# Charge and Packing at the Surface of a DUF104 Domain

An acidic protein surface poses a particular problem for a binder. Its carboxylates are well solvated, and burying them is costly unless the binder replaces the displaced water with suitable polar partners. At the site considered here, on a DUF104 domain-containing protein from Actinomycetota, acidic groups lie among nonpolar and aromatic side chains, so charge pairing and packing must be accommodated together.

Target sequence: MSLRGHTIEQTATLPDGRHVTVHVGVPEDPYIPRRELETVDVELHAGGRVLAAVNTVLDPDQESEALQLAREIKKGLESGELKPTASSIEPLADTLR

The starting design is a helical minibinder of 81 residues: SEAEELLRQKLQLARIIMKRVLKDNGVELDLEELFNELVEIFKKAVEKAKREGKDVEKEIKREFRKEVQSITKMVRRIAAQ

Predicted complex (target, then binder):
Amino acid sequence: MSLRGHTIEQTATLPDGRHVTVHVGVPEDPYIPRRELETVDVELHAGGRVLAAVNTVLDPDQESEALQLAREIKKGLESGELKPTASSIEPLADTLR
Amino acid sequence: SEAEELLRQKLQLARIIMKRVLKDNGVELDLEELFNELVEIFKKAVEKAKREGKDVEKEIKREFRKEVQSITKMVRRIAAQ
């Protein structure tokens, strides 16, 4: 199963009560052929808006690693160890291969 | 090597896409200068990945999408002026 056909979503409730969805999937692009979109992005969504986006090295077939990353980000957001920003989550995204 | 072949393939594709992006948006930038800058960015990313013991092929794939999308945004911004 590949992330090209679906996305991983994990909903976090932040310490301040905000709800943030961790969205992990392959982004669309008007110029890059779909087969050449070979990396997965993590996005943080709230209220229909994208709060943060990070490009990872995970490929679409690394579903287990993507799910693990999403769960770790959710855990960090819920504990307050991570802020819902690209700079806060980028180091965690960079540790996976 | 597989990484060198992948780099060549991604650079060739990036060049094709950049040409299309410029044409679609009516922007008259020097494609050869943009491409030469892109080549240097890719070479630095590969060198950095090797130094850090990272998967070079995965870093090439990430850099490809990052840089092509960055150029697309830049061109669209120029076209909006």
């Amino acid at each position: 199963m590949s992330l090209r056909g679906h996305t991983i979503e994990q909903t976090a409730t932040l310490p301040d009560g905000r709800h943030v969805t961790v969205h992990v999937g392959v982004p669309e692009d008007p110029y890059i052929p779909r087969r050449e979109l070979e990396t997965v992005d993590v996005e943080l969504h709230a209220g229909g808006r994208v709060l943060a986006a990070v490009n990872t090295v995970l490929d679409p077939d690394q579903e287990s690693e993507a799910l693990q990353l999403a769960r770790e980000i959710k855990k960090g957001l819920e504990s307050g160890e991570l802020k819902p920003t690209a700079s806060s989550i980028e180091p965690l995204a960079d540790t996976l291969r | 090597s597989e990484a060198e072949e992948l780099l060549r393939q991604k650079l060739q594709l990036a060049r094709i896409i950049m040409k299309r992006v410029l044409k679609d948006n009516g922007v008259e930038l020097d494609l050869e200068e943009l491409f030469n800058e892109l080549v240097e960015i890719f070479k630095k990313a590969v060198e950095k990945a090797k130094r850090e013991g990272k998967d070079v092929e995965k870093e090439i794939k990430r850099e490809f999408r990052k840089e092509v999308q960055s150029i697309t945004k830049m061109v669209r911004r120029i076209a909006a002026q």

All structures and binding outcomes described here are predictions, with no experimental measurement behind them. Each trial alters the best design so far, called the parent, and is compared with it. The binder meets the target mainly through helices 1 and 3.

## Helix 3 beside the target's Asn55

The first trial makes the change R62E. In the starting design, the binder's Arg62 lies against the target's Asn55, Thr56 and Val57, hydrogen-bonds through its backbone to Asn55, and forms a salt bridge with Asp94. Were the binder to take on this change, the predicted result would be a large loss of binding. The variant has no reliable pose, but a carboxylate in this position would presumably repel Asp94.

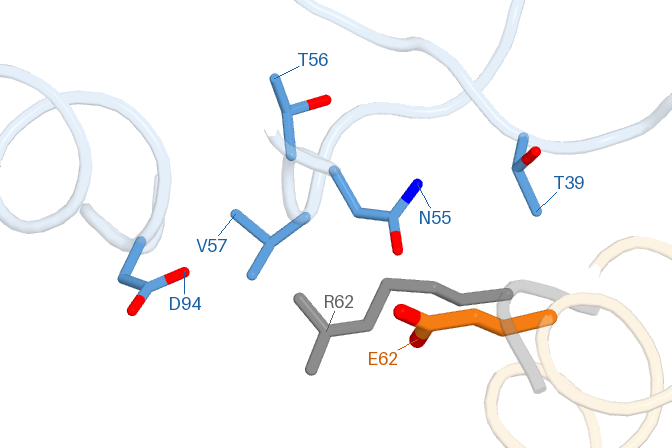
R62E, with the old side chain in gray, the new one in orange, and target residues including Asn55, Val57 and Asp94 in blue. These views use one predicted model apiece and draw its polar contacts as dashes; the text counts only contacts that most of the models share.

One helical turn along, K66R replaces a lysine that only grazes the target's Asn55. It yields a binder predicted to grip the target more firmly, and this becomes the parent. Arg66 packs against Asn55, probably helped by its broad, flat guanidinium group. Nearby, the binder's Arg62 now hydrogen-bonds to the backbone of Asn55 instead of using its own backbone, while Arg65 gives up its bond to that residue.

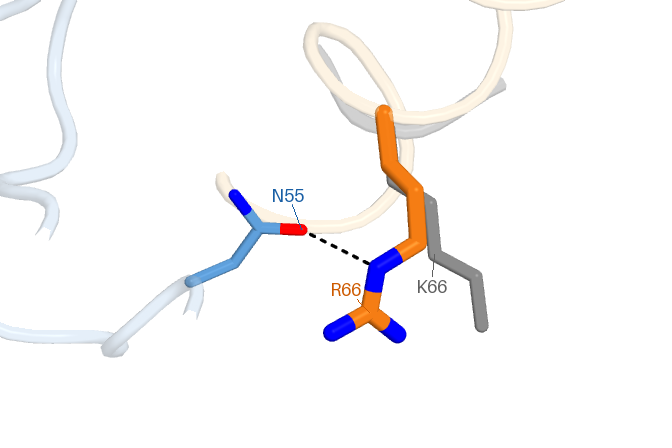
K66R beside the target's Asn55.

## Helices 1 and 2

The change D24K reverses the charge of a helix 1 aspartate that both hydrogen-bonds to and packs against the target's Tyr31. The variant's predicted affinity is far lower than the parent's. The pose shifts, leaving Lys24 in marginal contact with the target's Asp59, and the binder's Lys54 and Glu59 lose their contacts with the target's Arg97. The bond to Tyr31 may therefore help set the orientation of the whole binder.

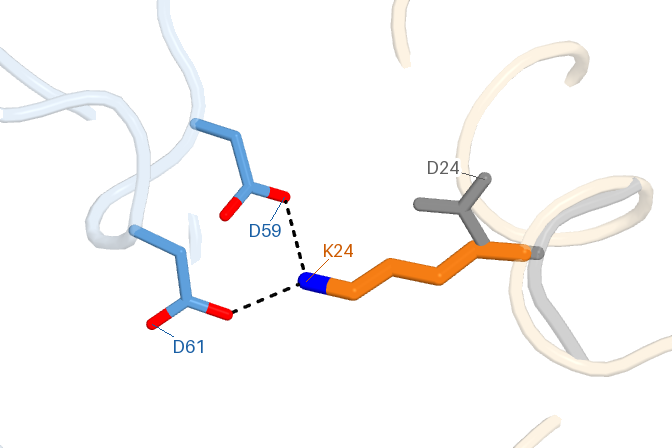
D24K near the target's Asp59 and Asp61, with the old binder superimposed on the new pose.

In helix 2, K44A shortens a lysine that has no persistent contact with the target. The prediction classes this change as roughly neutral for affinity, and the parent is kept. Alanine makes no steady contact either, as expected for a position outside the interface.

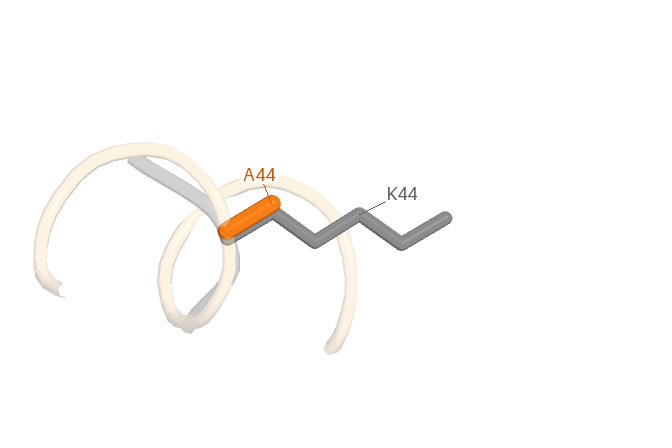
K44A, with no target residue close enough to be drawn.

Back in helix 1, K10I replaces a lysine that forms salt bridges with the target's Glu36 and Glu38. If tested, the variant is expected to come out far behind the parent. No dependable pose is found. Isoleucine offers nothing to these carboxylates, and the likely explanation is the loss of the charge pairing that secures this end of the helix.

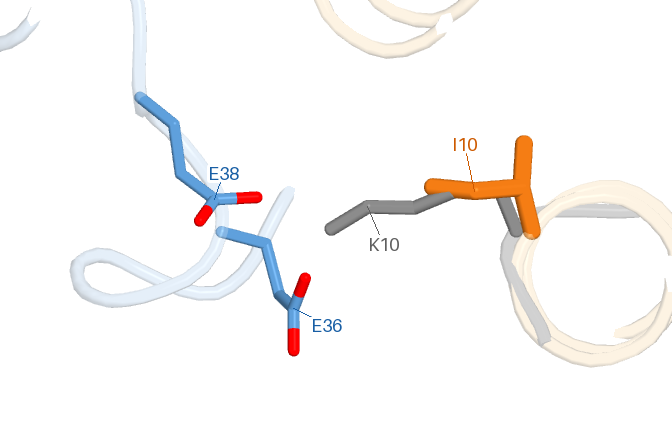
K10I beside the target's Glu36 and Glu38, with the variant superimposed on the parent's pose.

The change D24M puts a flexible, nonpolar side chain in place of the aspartate bonded to the target's Tyr31. Introduced into the parent, it produces a large loss in predicted binding. Met24 still rests against the tyrosine but forms no hydrogen bond, and the binder's Arg20 loses its contact with the ring. Together with D24K, this suggests that the position needs a good hydrogen-bond acceptor and that packing alone is insufficient.

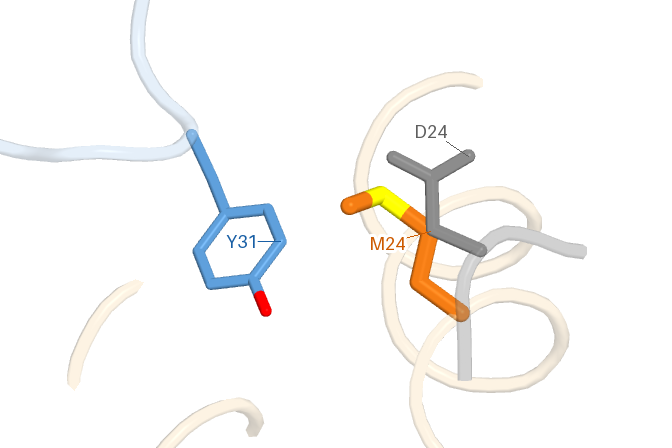
D24M beside the target's Tyr31.

## The central face of helix 3

The next trial, Q69L, replaces a binder glutamine that hydrogen-bonds to the target's Asp29. With this change, the modelled result is a severe loss of binding. Leu69 packs against the target's Pro27, Asp29, Ile32 and Leu37, but the pose shifts, separating the binder's Lys10 from Glu38 and its Lys54 from Arg97. The added nonpolar contact apparently cannot repay the lost polar bond and the displacement of the binder.

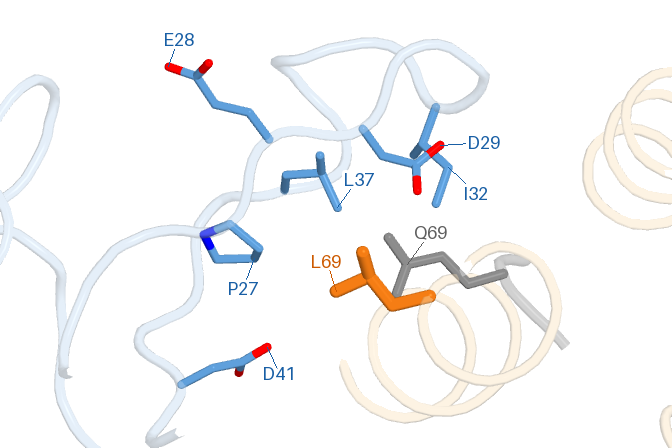
Q69L among target residues including Pro27, Asp29, Ile32 and Leu37.

The change R66L exchanges the arginine lying against the target's Asn55 for a shorter, uncharged residue. It yields a binder expected to hold the target less firmly than the parent. Leucine also packs against Asn55, but the binder's Arg62 loses its hold on Asn55 and Thr56. Since arginine outperforms both lysine and leucine, its advantage may lie in how it supports the neighboring contacts.

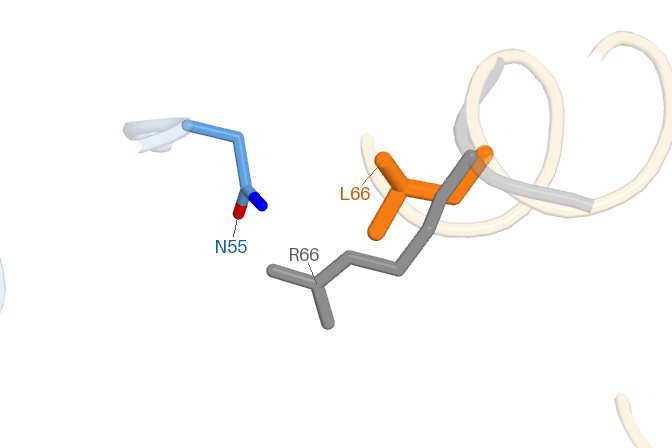
R66L beside the target's Asn55.

The trial of R65M concerns a binder arginine that packs against the target's Pro27 and Leu37, hydrogen-bonds to the side chain and backbone of Thr39, and forms a salt bridge with Asp41. Predicted affinity for the variant is much lower than for the parent. Methionine retains the packing but none of the polar bonds, and the salt bridge from the binder's Glu59 to the target's Arg97 also disappears. In this parent, Thr39 and Asp41 seem to depend on the arginine as their partner.

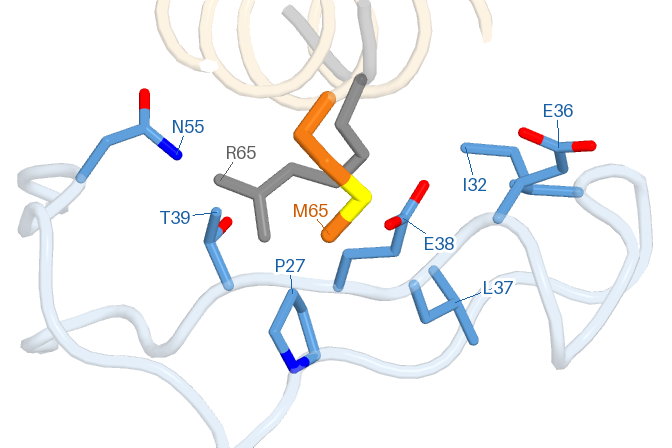
R65M among target residues including Pro27, Leu37 and Thr39.

## The target's Asp29 loop and Arg97

The following trial combines K54L and V68H. The binder's Lys54, in a loop, pairs with the target's Asp94 but also lies against the like-charged Arg97, while Val68 packs against the target's Ile32. The pair is classed as affinity-enhancing in the prediction, and both changes pass into the new parent. Leu54 keeps the contact with Arg97 without the repulsion, and His68 hydrogen-bonds to Asp29 while packing against Asp29, Tyr31 and Ile32. Either could account for the gain, and the trial does not separate them.

The surrounding polar network also rearranges. The binder's Gln69 leaves Asp29 and now bonds to Asp41 and Asn55, while its Arg65 turns from Thr39 and Asp41 toward Asp29.

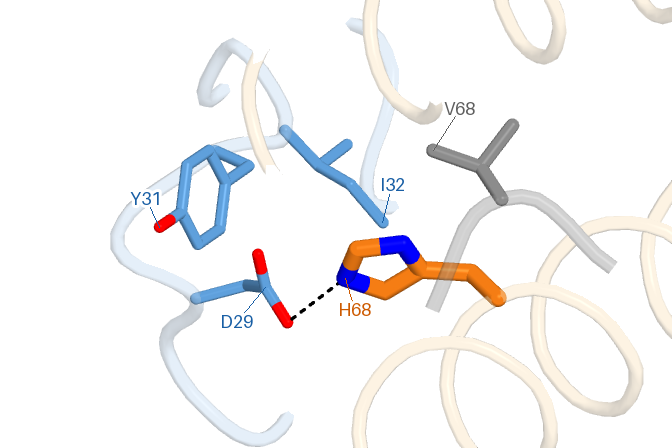
V68H beside the target's Asp29, Tyr31 and Ile32.

The change E59V removes the binder glutamate that forms a salt bridge with the target's Arg97. In a test, this variant would be expected to fall well behind the parent. Val59 has no steady target contact, and the binder's Leu54 moves from Arg97 to Leu96. The glutamate probably holds Arg97 in place and offsets its charge near the binder's own Arg62.

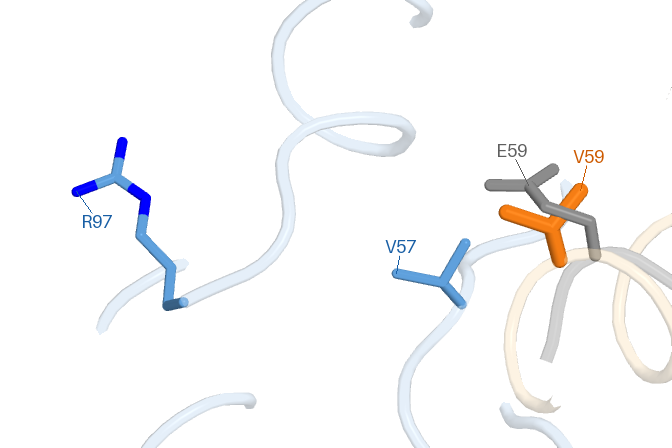
E59V near the target's Val57 and Arg97.

In the next trial, E59Q neutralizes the same partner of Arg97, and H68V restores valine in place of the histidine that contacts the target's Asp29, Tyr31 and Ile32. Together they produce a large computed loss in binding. Gln59 only brushes the target's Val57, Val68 touches just Ile32, and the binder's Arg65 and Gln69 return to bonding with Thr39 and Asp29, respectively. That reversion suggests that His68 organizes the polar network, although the loss cannot be assigned to either change alone.

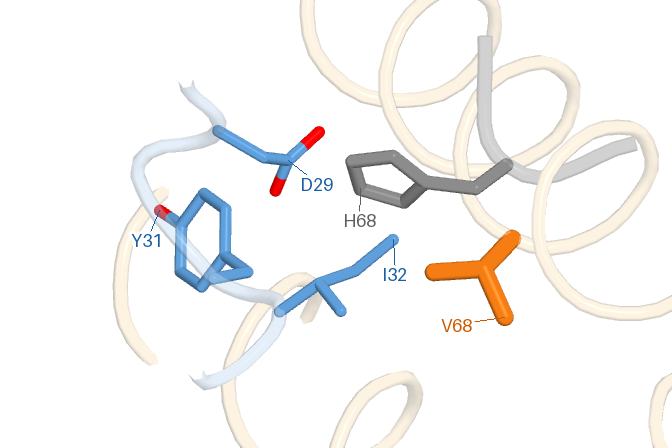
H68V beside the target's Asp29, Tyr31 and Ile32.

## Helix 3 against the target's strands

The change Q69N shortens by one methylene the binder side chain that now hydrogen-bonds to the target's Asp41 and Asn55. Were the parent to adopt it, a large loss of binding would be predicted. The variant cannot be placed with confidence. Asparagine keeps the amide but may be unable to reach its partners; considered with Q69L, this implies that both length and polarity matter.

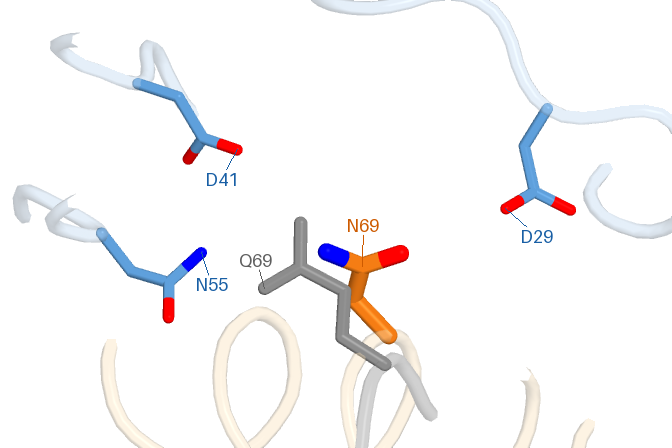
Q69N near the target's Asp29, Asp41 and Asn55, with the variant superimposed on the parent's pose.

The change R62K retains the positive charge of the binder residue that lies along the target's Asn55, Thr56 and Val57 and pairs with Asp94. It yields a binder modelled as gripping far less firmly, with no well-defined pose. Charge alone appears insufficient, perhaps because lysine lacks arginine's reach, planar surface and multiple hydrogen-bond donors.

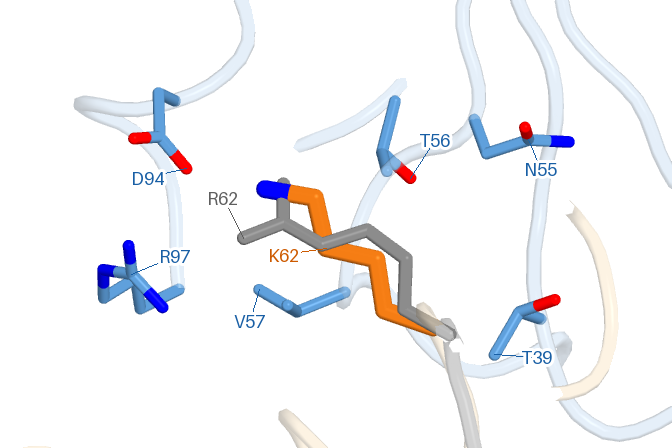
R62K near target residues including Asn55, Val57 and Asp94, with the variant superimposed on the parent's pose.

R62E is then tried in the current parent, where the binder's Arg62 pairs with the target's Asp94 but also sits close to the positive Arg97. The variant's computed affinity is far lower, and again no reliable pose emerges. Any attraction to Arg97 seems unable to compensate for losing arginine's packing and placing an acid beside Asp94.

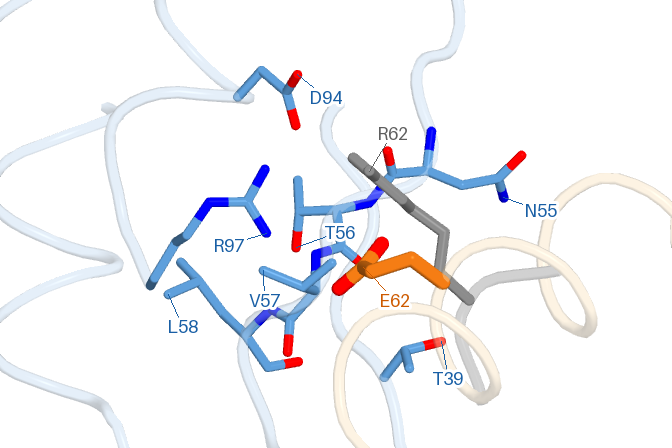
R62E near target residues including Asn55, Asp94 and Arg97, with the variant superimposed on the parent's pose.

## Contacts with the target's Arg97 and Pro27

The change L54I substitutes an isomer for the binder leucine that rests against the target's Arg97. The prediction classes it as affinity-reducing. Ile54 makes no lasting target contact, and the salt bridge between the binder's Glu59 and Arg97 is lost. Branching at the β-carbon may prevent isoleucine from reaching the arginine as leucine and the original lysine do.

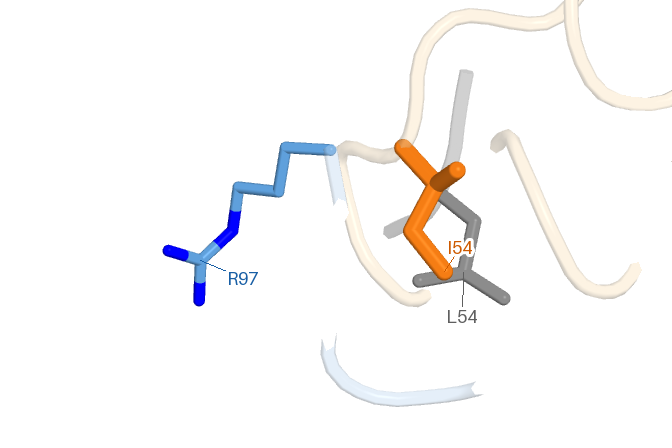
L54I near the target's Arg97.

R65M is now applied to a parent in which the binder's Arg65 packs against the target's Pro27, Ile32 and Leu37 and forms a salt bridge with Asp29. If tested, this variant is expected to come out ahead, and it replaces the parent. Met65 packs against Pro27 and Ile32, and the binder's Arg66 regains contact with Asn55.

The contrast with the earlier R65M trial probably reflects the rearranged polar network. Gln69 now satisfies the target's Asp41 and His68 its Asp29, so the arginine's charge is dispensable and methionine can suit the nonpolar surroundings without stranding either carboxylate.

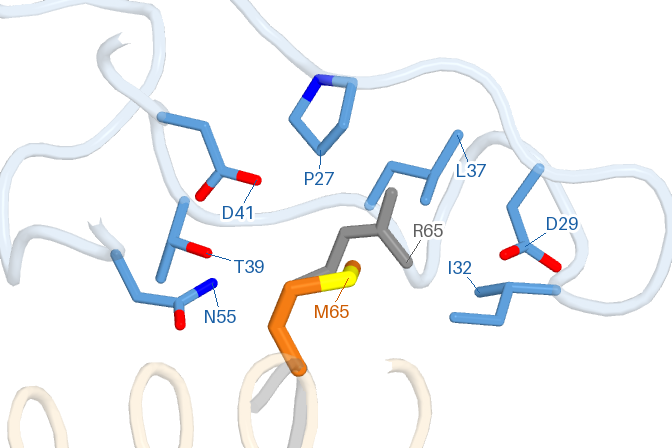
R65M among target residues including Pro27, Asp29, Ile32 and Asp41.

## What the target asks of a binder

The best design carries K54L, R65M, K66R and V68H. It is predicted to bind far better than the starting design, with a confidently modelled interface.

Final sequence: SEAEELLRQKLQLARIIMKRVLKDNGVELDLEELFNELVEIFKKAVEKAKREGLDVEKEIKREFMREHQSITKMVRRIAAQ

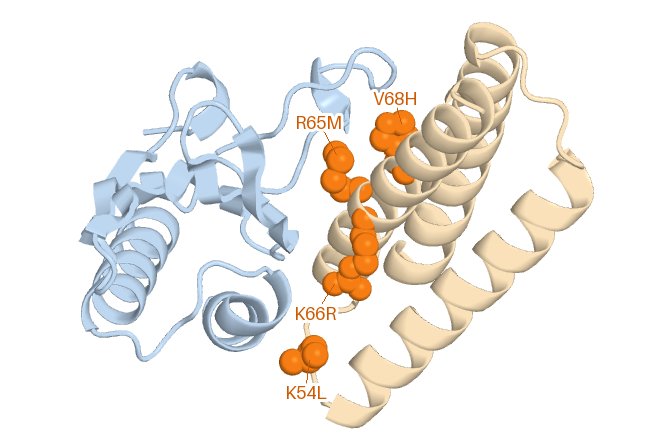
The final complex, with the target in pale blue, the binder in pale orange, and side chains that differ from the start as orange spheres.

The predictions favor a binder that matches each local charge. Lysine at position 10 pairs with the target's Glu36 and Glu38, arginine at 62 with Asp94, and glutamate at 59 with Arg97. Aspartate at 24 supplies an acceptor for Tyr31, and glutamine at 69 has the length to bond with Asp41 and Asn55. Arginine is preferred at 66, beside Asn55, whereas position 44 appears to contribute little.

Around these polar contacts, the favored design has leucine at 54 against the target's Arg97 and histidine at 68 against Asp29, Tyr31 and Ile32, although these two were introduced together. Methionine at 65 is favored only once other residues attend to Asp29 and Asp41. The predictions argue against reversing the paired charges, trading a needed polar bond for nonpolar bulk, and assuming that similar residues are interchangeable: lysine at 62, asparagine at 69 and isoleucine at 54 all weaken modelled binding.